The target is a putative addiction module antidote protein from Duganella lactea.

Target sequence: MPDYHPYDFAAALVDAASIKTFLSEALQPGDMRYFSAALTIVGRSKGITELAVKTALPHEQIAAALTAPDNLRSATTCAILQAIGLQLHPSSAS

Starting nanobody, numbered sequentially along the chain: DVQLQESGGGLVQAGGSLRLSCAASGSTSGILSMGWWRQAPGKEREFVARILILGVPSLADSVKGRFTISIDSAENTLALQMNRLKPEDTAVYYCFAFSGRKYWGQGTQVTVSS

Folding the sequences together gives this model.
Amino acid sequence: MPDYHPYDFAAALVDAASIKTFLSEALQPGDMRYFSAALTIVGRSKGITELAVKTALPHEQIAAALTAPDNLRSATTCAILQAIGLQLHPSSAS
Amino acid sequence: DVQLQESGGGLVQAGGSLRLSCAASGSTSGILSMGWWRQAPGKEREFVARILILGVPSLADSVKGRFTISIDSAENTLALQMNRLKPEDTAVYYCFAFSGRKYWGQGTQVTVSS
């Protein structure tokens, strides 16, 4: 049993606000492969509990959608991003 | 809290190479990404390269094919290999880490002479 990883990135994202900040950073400057990988990290995080509340979707559906290889094409991903106030086009900062 | 220390900057001729390093210390277990931004005199700060802790990189178009970014998670050390340097790469290069919020180094000067 590989009991331990000294780094627990899943615990770094504990609420919707930290998730929004992380994804906002990852979205710029618009590299969607990088953003897709960032979504995977969010999908493994403890903060999906709050995402589930905001979207009224089950935890498992959120985690599955965000960690899937095609997560950018998922309606669930879109609902999550809308719920936290992110857009997948150039933001006002870019 | 995360502290970042850059090294490896300096003066190099056009066409040359430099390797920048950034050591992260402090509460590093929460770092999700690291990267580099640069600011040339009279210009806005611009993105250069970044890498997620899981190893997925992203590079600005202006440096793709010339710069490579890597992270040594065992030592919490970020590296930027800069090849075929051009005078327009002259800038102060700032190390960046994201861990719940953004952290910045003090910057290291890179000067590319023609």

All structures and binding effects described here are predicted by computation, not measured.

## Mutant 1: F98I

The swap F98I, in CDR3, is predicted to improve binding. Phe98 lies against the target's helical Thr21 and Phe22, whereas Ile98 keeps Phe22 and trades Thr21 for Glu25. The compact, branched side chain may fit this helix face better than a flat ring. This mutant becomes the template.

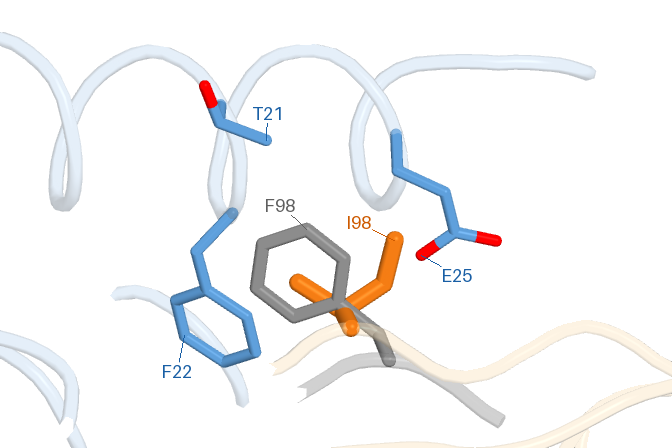
F98I beside target Thr21, Phe22 and Glu25, with the old side chain gray, the new one orange and target residues blue. Here and below, any dashes link polar atoms that lie close in one sampled model; some don't hold up in repeat predictions, and the text doesn't count them.

## Mutant 2: F96N

F96N, also in CDR3, scores below the template. Phe96 rests against the target's Glu25, while Asn96 makes no lasting contact. Glu25 also changes salt-bridge partners, from binder Arg50 to Lys102. The ring may help hold the glutamate near Arg50, and Phe96 stays.

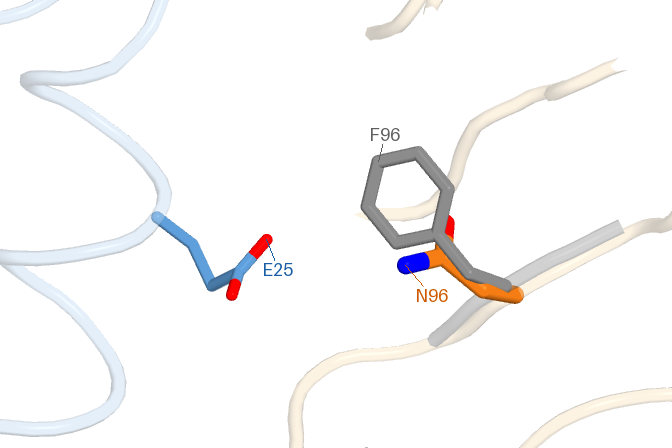
F96N with target Glu25.

## Mutant 3: S29D and L32F

Together, the CDR1 swaps S29D and L32F are predicted to be severely damaging. In the template, Ser29 grazes the target's Asp8 and Ala11, and Leu32 touches its Phe9, Ala12, Leu13 and Phe22. The mutant cannot be placed reliably on the target. Charge repulsion near Asp8 or crowding by the new ring could be responsible, and neither swap is kept.

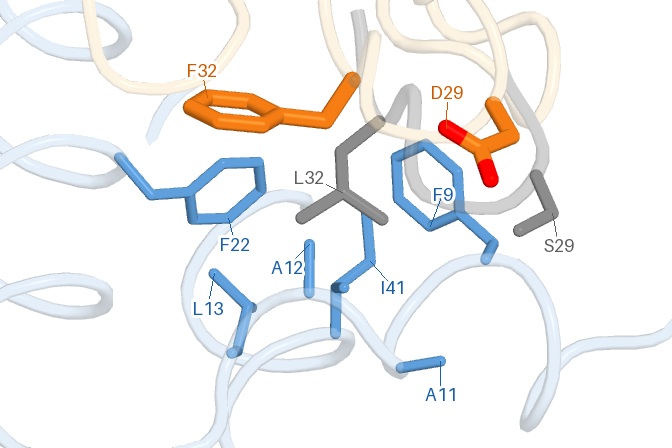
S29D and L32F with target Phe9, Ala11, Ala12, Leu13, Phe22 and Ile41.

## Mutant 4: L52I and S58W

With L52I and S58W in CDR2, the mutant scores far below the template. Leu52 normally sits among the target's Phe22, Tyr34, Ala37, Ala38 and Ile41, while Ser58 hydrogen-bonds to its Asp31. No dependable binding arrangement emerges. Tryptophan may be too large to replace the serine, but the two effects cannot be separated, and both swaps are dropped.

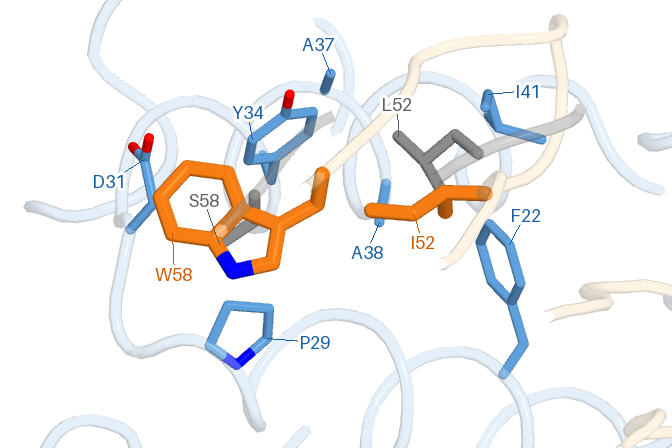
L52I and S58W with target Phe22, Pro29, Asp31, Tyr34, Ala37, Ala38 and Ile41.

## Mutant 5: L32A and L54N

The modelled interface improves greatly with L32A in CDR1 and L54N in CDR2. Where Leu32 touches the target's Phe9, Ala12, Leu13 and Phe22, Ala32 meets only Ala10 and Phe22. Asn54 retains the leucine's contact with target Ile41 but releases Phe9, which now meets binder Ile53.

Meanwhile, binder Ser29 forms backbone-to-backbone hydrogen bonds with the target's Ala10 and Ala11. Removing bulk plausibly lets the two loops approach closely enough to pair, although neither swap can be credited alone. Both join Ile98 in the new template.

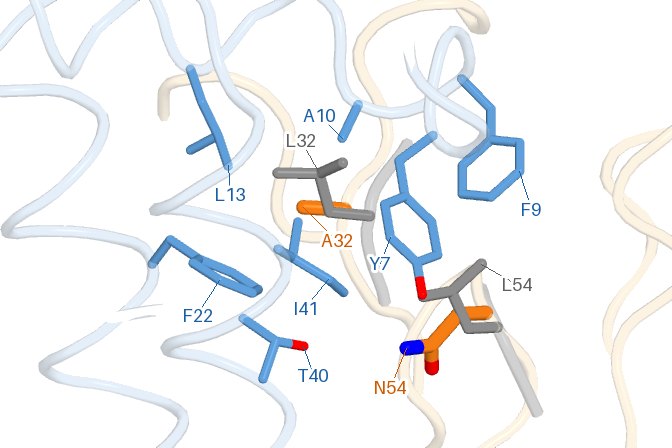
L32A and L54N with target Tyr7, Phe9, Ala10, Leu13, Phe22, Thr40 and Ile41.

## Mutant 6: L52I

On its own, L52I is predicted to impair binding. Ile52 keeps the target's Tyr34, Ala37, Ala38 and Ile41 but loses Phe22, and binder Ser29 loses both backbone bonds. Branching closer to the backbone probably suits this hydrophobic pocket less well, so Leu52 remains.

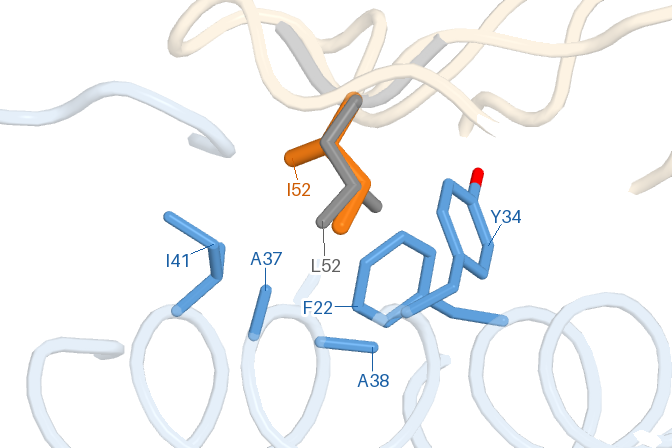
L52I with target Phe22, Tyr34, Ala37, Ala38 and Ile41.

## Mutant 7: I98F

The reversion I98F is predicted to be highly damaging. The ring regains the target's Thr21 but gives up Glu25. Binder Phe96 also loses Glu25, which Lys102 now touches, and Arg50 loses a hydrogen bond to the backbone of target Pro29. The larger side chain appears to unsettle its neighbors, and the template keeps Ile98.

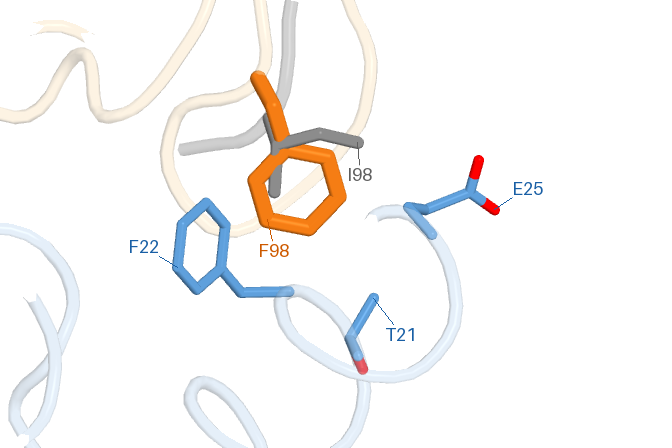
I98F with target Thr21, Phe22 and Glu25.

## Mutant 8: S99A

S99A in CDR3 is predicted to be tolerated, scoring about level with the template. Serine and alanine both merely brush the target's Ala12, suggesting that the hydroxyl contributes little. The template is unchanged.

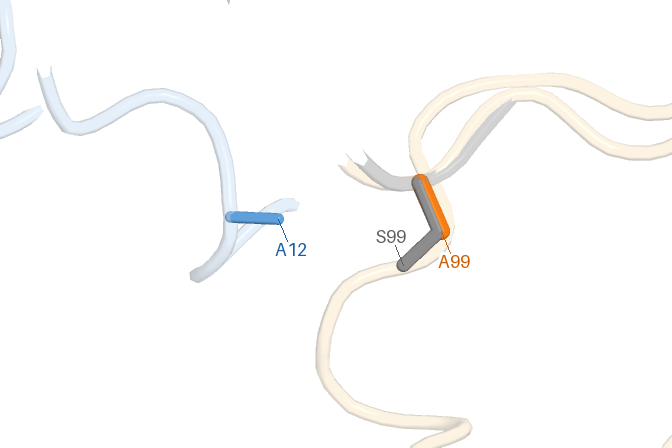
S99A with target Ala12.

## Mutant 9: L52M

The modelled interface deteriorates with L52M. Met52 reaches the same target residues as leucine, yet binder Ser29 loses its backbone bonds and Asn54 leaves target Ile41. As with isoleucine, a different shape in this pocket may shift the nanobody enough to break contacts elsewhere. Leu52 is retained.

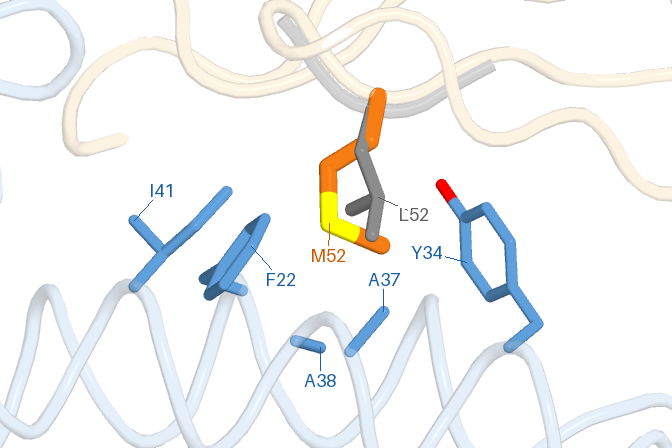
L52M with target Phe22, Tyr34, Ala37, Ala38 and Ile41.

## Mutant 10: S58I

S58I scores below the template. Ile58 touches the target's Pro29, Asp31 and Tyr34 but cannot reproduce the serine's hydrogen bond to Asp31. Binder Arg50 rearranges, gaining other contacts with target Gln28 and Pro29 while losing its bonds to the backbone of Ala26 and Gln28. A small hydrogen-bond donor seems the better partner for the aspartate, and Ser58 stays.

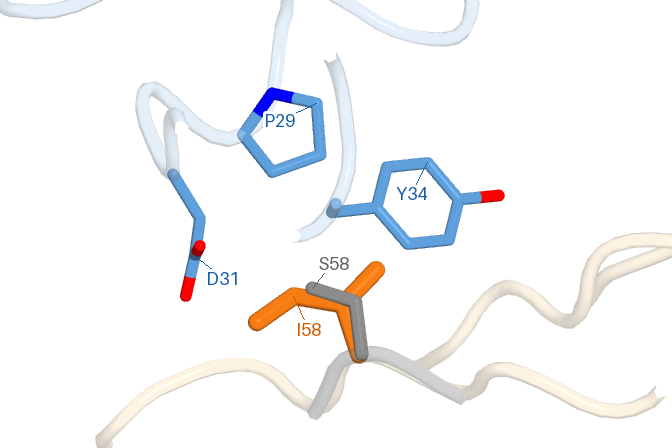
S58I with target Pro29, Asp31 and Tyr34.

## Mutant 11: G30S

In CDR1, G30S is predicted to weaken binding. Gly30 only skims the target's Ala10, Ala11 and Ala12, whereas Ser30 presses against the latter two. The neighboring Ser29 loses both backbone bonds, so even a small side chain may hold the loops apart. The swap is discarded.

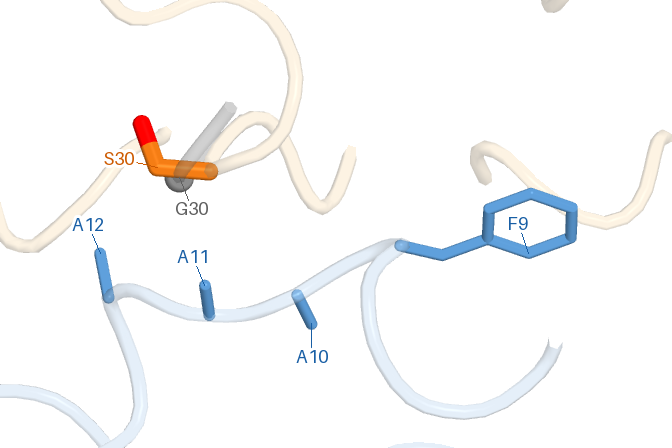
G30S with target Phe9, Ala10, Ala11 and Ala12.

## Mutant 12: G30Y

G30Y also scores below the template. Tyr30 lies against the target's Ala11 and Ala12, but the binder loses the Ser29 backbone bonds and the bond from Arg50 to target Pro29. The added aromatic surface apparently does not repay these losses, and glycine stays.

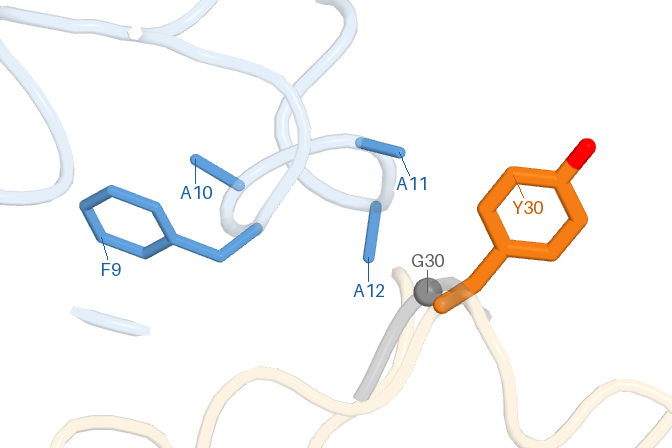
G30Y with target Phe9, Ala10, Ala11 and Ala12.

## Mutant 13: G30K

G30K is predicted to be damaging and is not kept. Lys30 likewise meets the target's Ala11 and Ala12, while binder Ser29 loses its bonds and Asn54 loses target Ile41. Small, aromatic and charged replacements all break the same pairing, which suggests a need for glycine's minimal size or backbone flexibility.

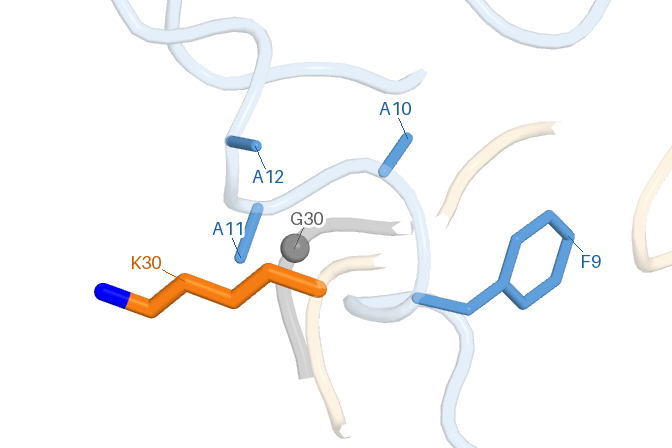
G30K with target Phe9, Ala10, Ala11 and Ala12.

## Mutant 14: I53W and F96H

Combining I53W in CDR2 with F96H in CDR3 is predicted to impair binding. Trp53 still touches the target's Phe9, and His96 its Glu25. Binder Asn54 and Lys102 gain contacts, but the Ser29 backbone bonds and the bond from Arg50 to target Pro29 disappear. Either swap could be responsible, and neither is adopted.

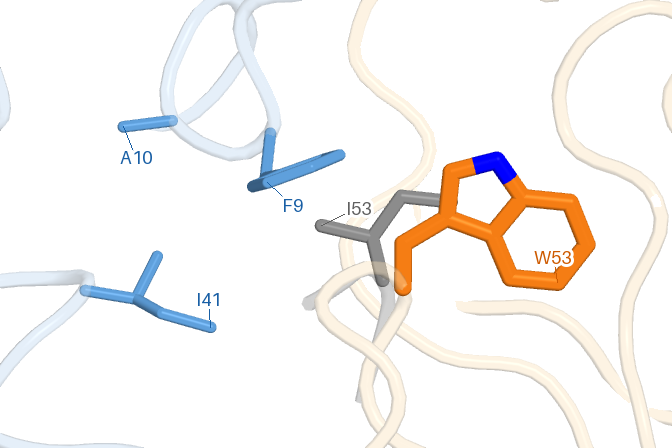
I53W with target Phe9, Ala10 and Ile41.

## Mutant 15: I98L

With I98L, the modelled interface deteriorates. Leu98 touches the target's Phe22 and Glu25 just as isoleucine does. Binder Arg50 loses its bond to target Pro29, while the backbone of binder Pro57 gains one to target Arg33. This exchange does not clearly explain the result. Ile98 remains.

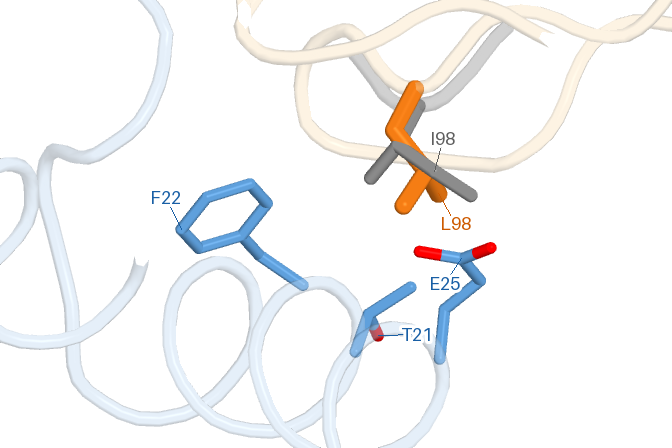
I98L with target Thr21, Phe22 and Glu25.

## Mutant 16: I98V and S99D

The CDR3 pair I98V and S99D scores below the template. Val98 keeps the target's Phe22 and Glu25, and Asp99 sits more firmly against its Ala12 than serine does. However, the Ser29 backbone bonds and the bond from Arg50 to target Pro29 are lost. Valine may underfill its site, or aspartate may disturb the target loop. Both swaps are set aside.

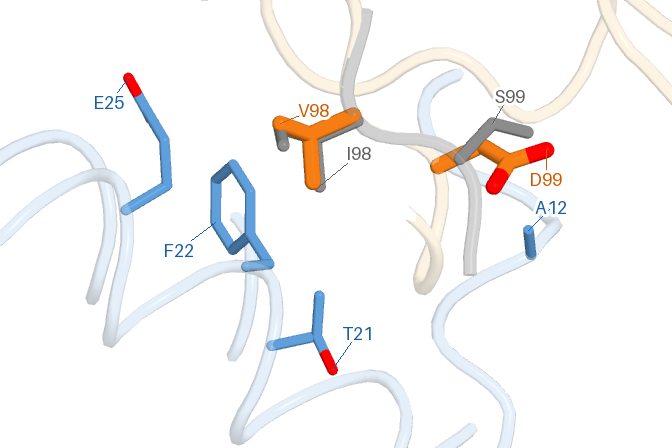
I98V and S99D with target Ala12, Thr21, Phe22 and Glu25.

## Mutant 17: A32Q

A32Q is predicted to impair binding. Gln32 keeps the target's Phe22 but exchanges Ala10 for Leu13, a residue that Leu32 also touches in the starting design. Binder Asn54 moves from target Ile41 to Phe9, and the Ser29 backbone bonds vanish. This supports the idea that a small residue at 32 lets the loops pair, and alanine stays.

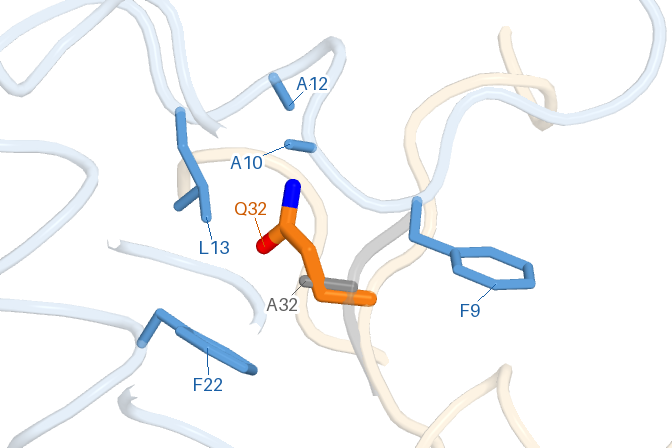
A32Q with target Phe9, Ala10, Ala12, Leu13 and Phe22.

## Mutant 18: I53A and I98F

I53A together with I98F scores below the template. Ala53 still reaches the target's Phe9, while Phe98 spreads over its Leu13, Thr21 and Phe22 and leaves Glu25. Despite new contacts elsewhere, the Ser29 backbone bonds and the bond from Arg50 to target Pro29 are lost. I98F alone is already predicted to be damaging, so the alanine's role is unclear. Neither is kept.

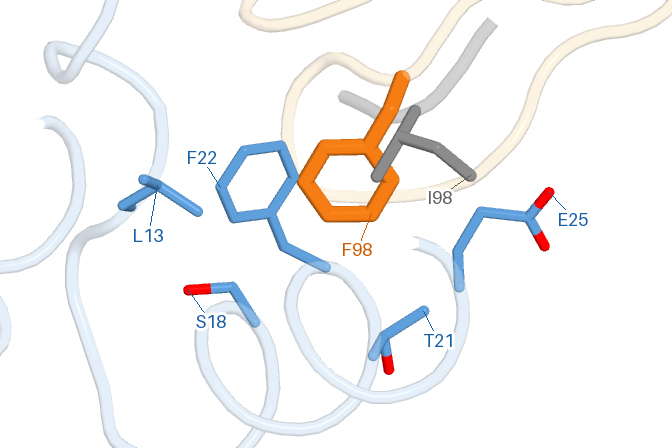
I98F with target Leu13, Ser18, Thr21, Phe22 and Glu25.

## What the predictions favor

The best design is mutant 5, carrying L32A, L54N and F98I. It scores far above the starting nanobody, and its interface is modelled with confidence.

Final sequence: DVQLQESGGGLVQAGGSLRLSCAASGSTSGIASMGWWRQAPGKEREFVARILINGVPSLADSVKGRFTISIDSAENTLALQMNRLKPEDTAVYYCFAISGRKYWGQGTQVTVSS

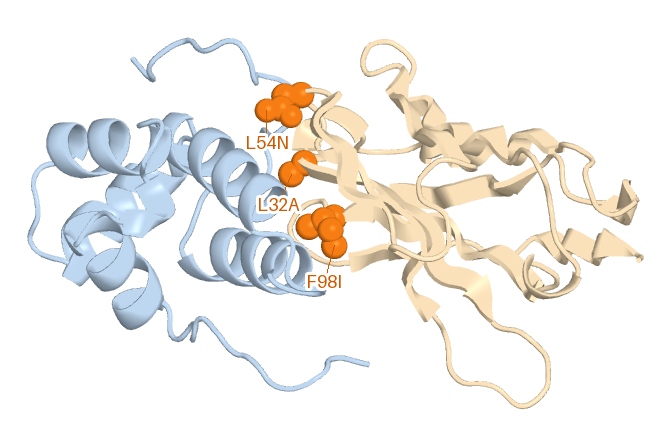
The final complex, with the target pale blue, the binder pale orange and the side chains that differ from the start as orange spheres.

Along the target's Ala10 and Ala11, the predictions favor backbone pairing with binder Ser29, supported by Gly30 and a small Ala32. Nearby, binder Ile53 covers target Phe9, and Asn54 meets Ile41.

The target's helices call for closely fitted hydrophobic side chains. Binder Leu52 suits the pocket of Phe22, Tyr34, Ala37, Ala38 and Ile41, Ile98 suits Phe22 and Glu25, and the ring of Phe96 flanks Glu25. Among polar contacts, binder Arg50 forms a salt bridge with target Glu25 and bonds to the backbone of Glu25, Ala26, Gln28 and Pro29, while the small Ser58 bonds to Asp31.

The predictions disfavor a side chain at binder position 30, bulk at 32 or 58, asparagine at 96 and an aromatic ring at 98. Even conservative swaps at 52 and 98 score lower, and extra side-chain contact is generally a poor trade when it costs hydrogen bonds to the target's backbone.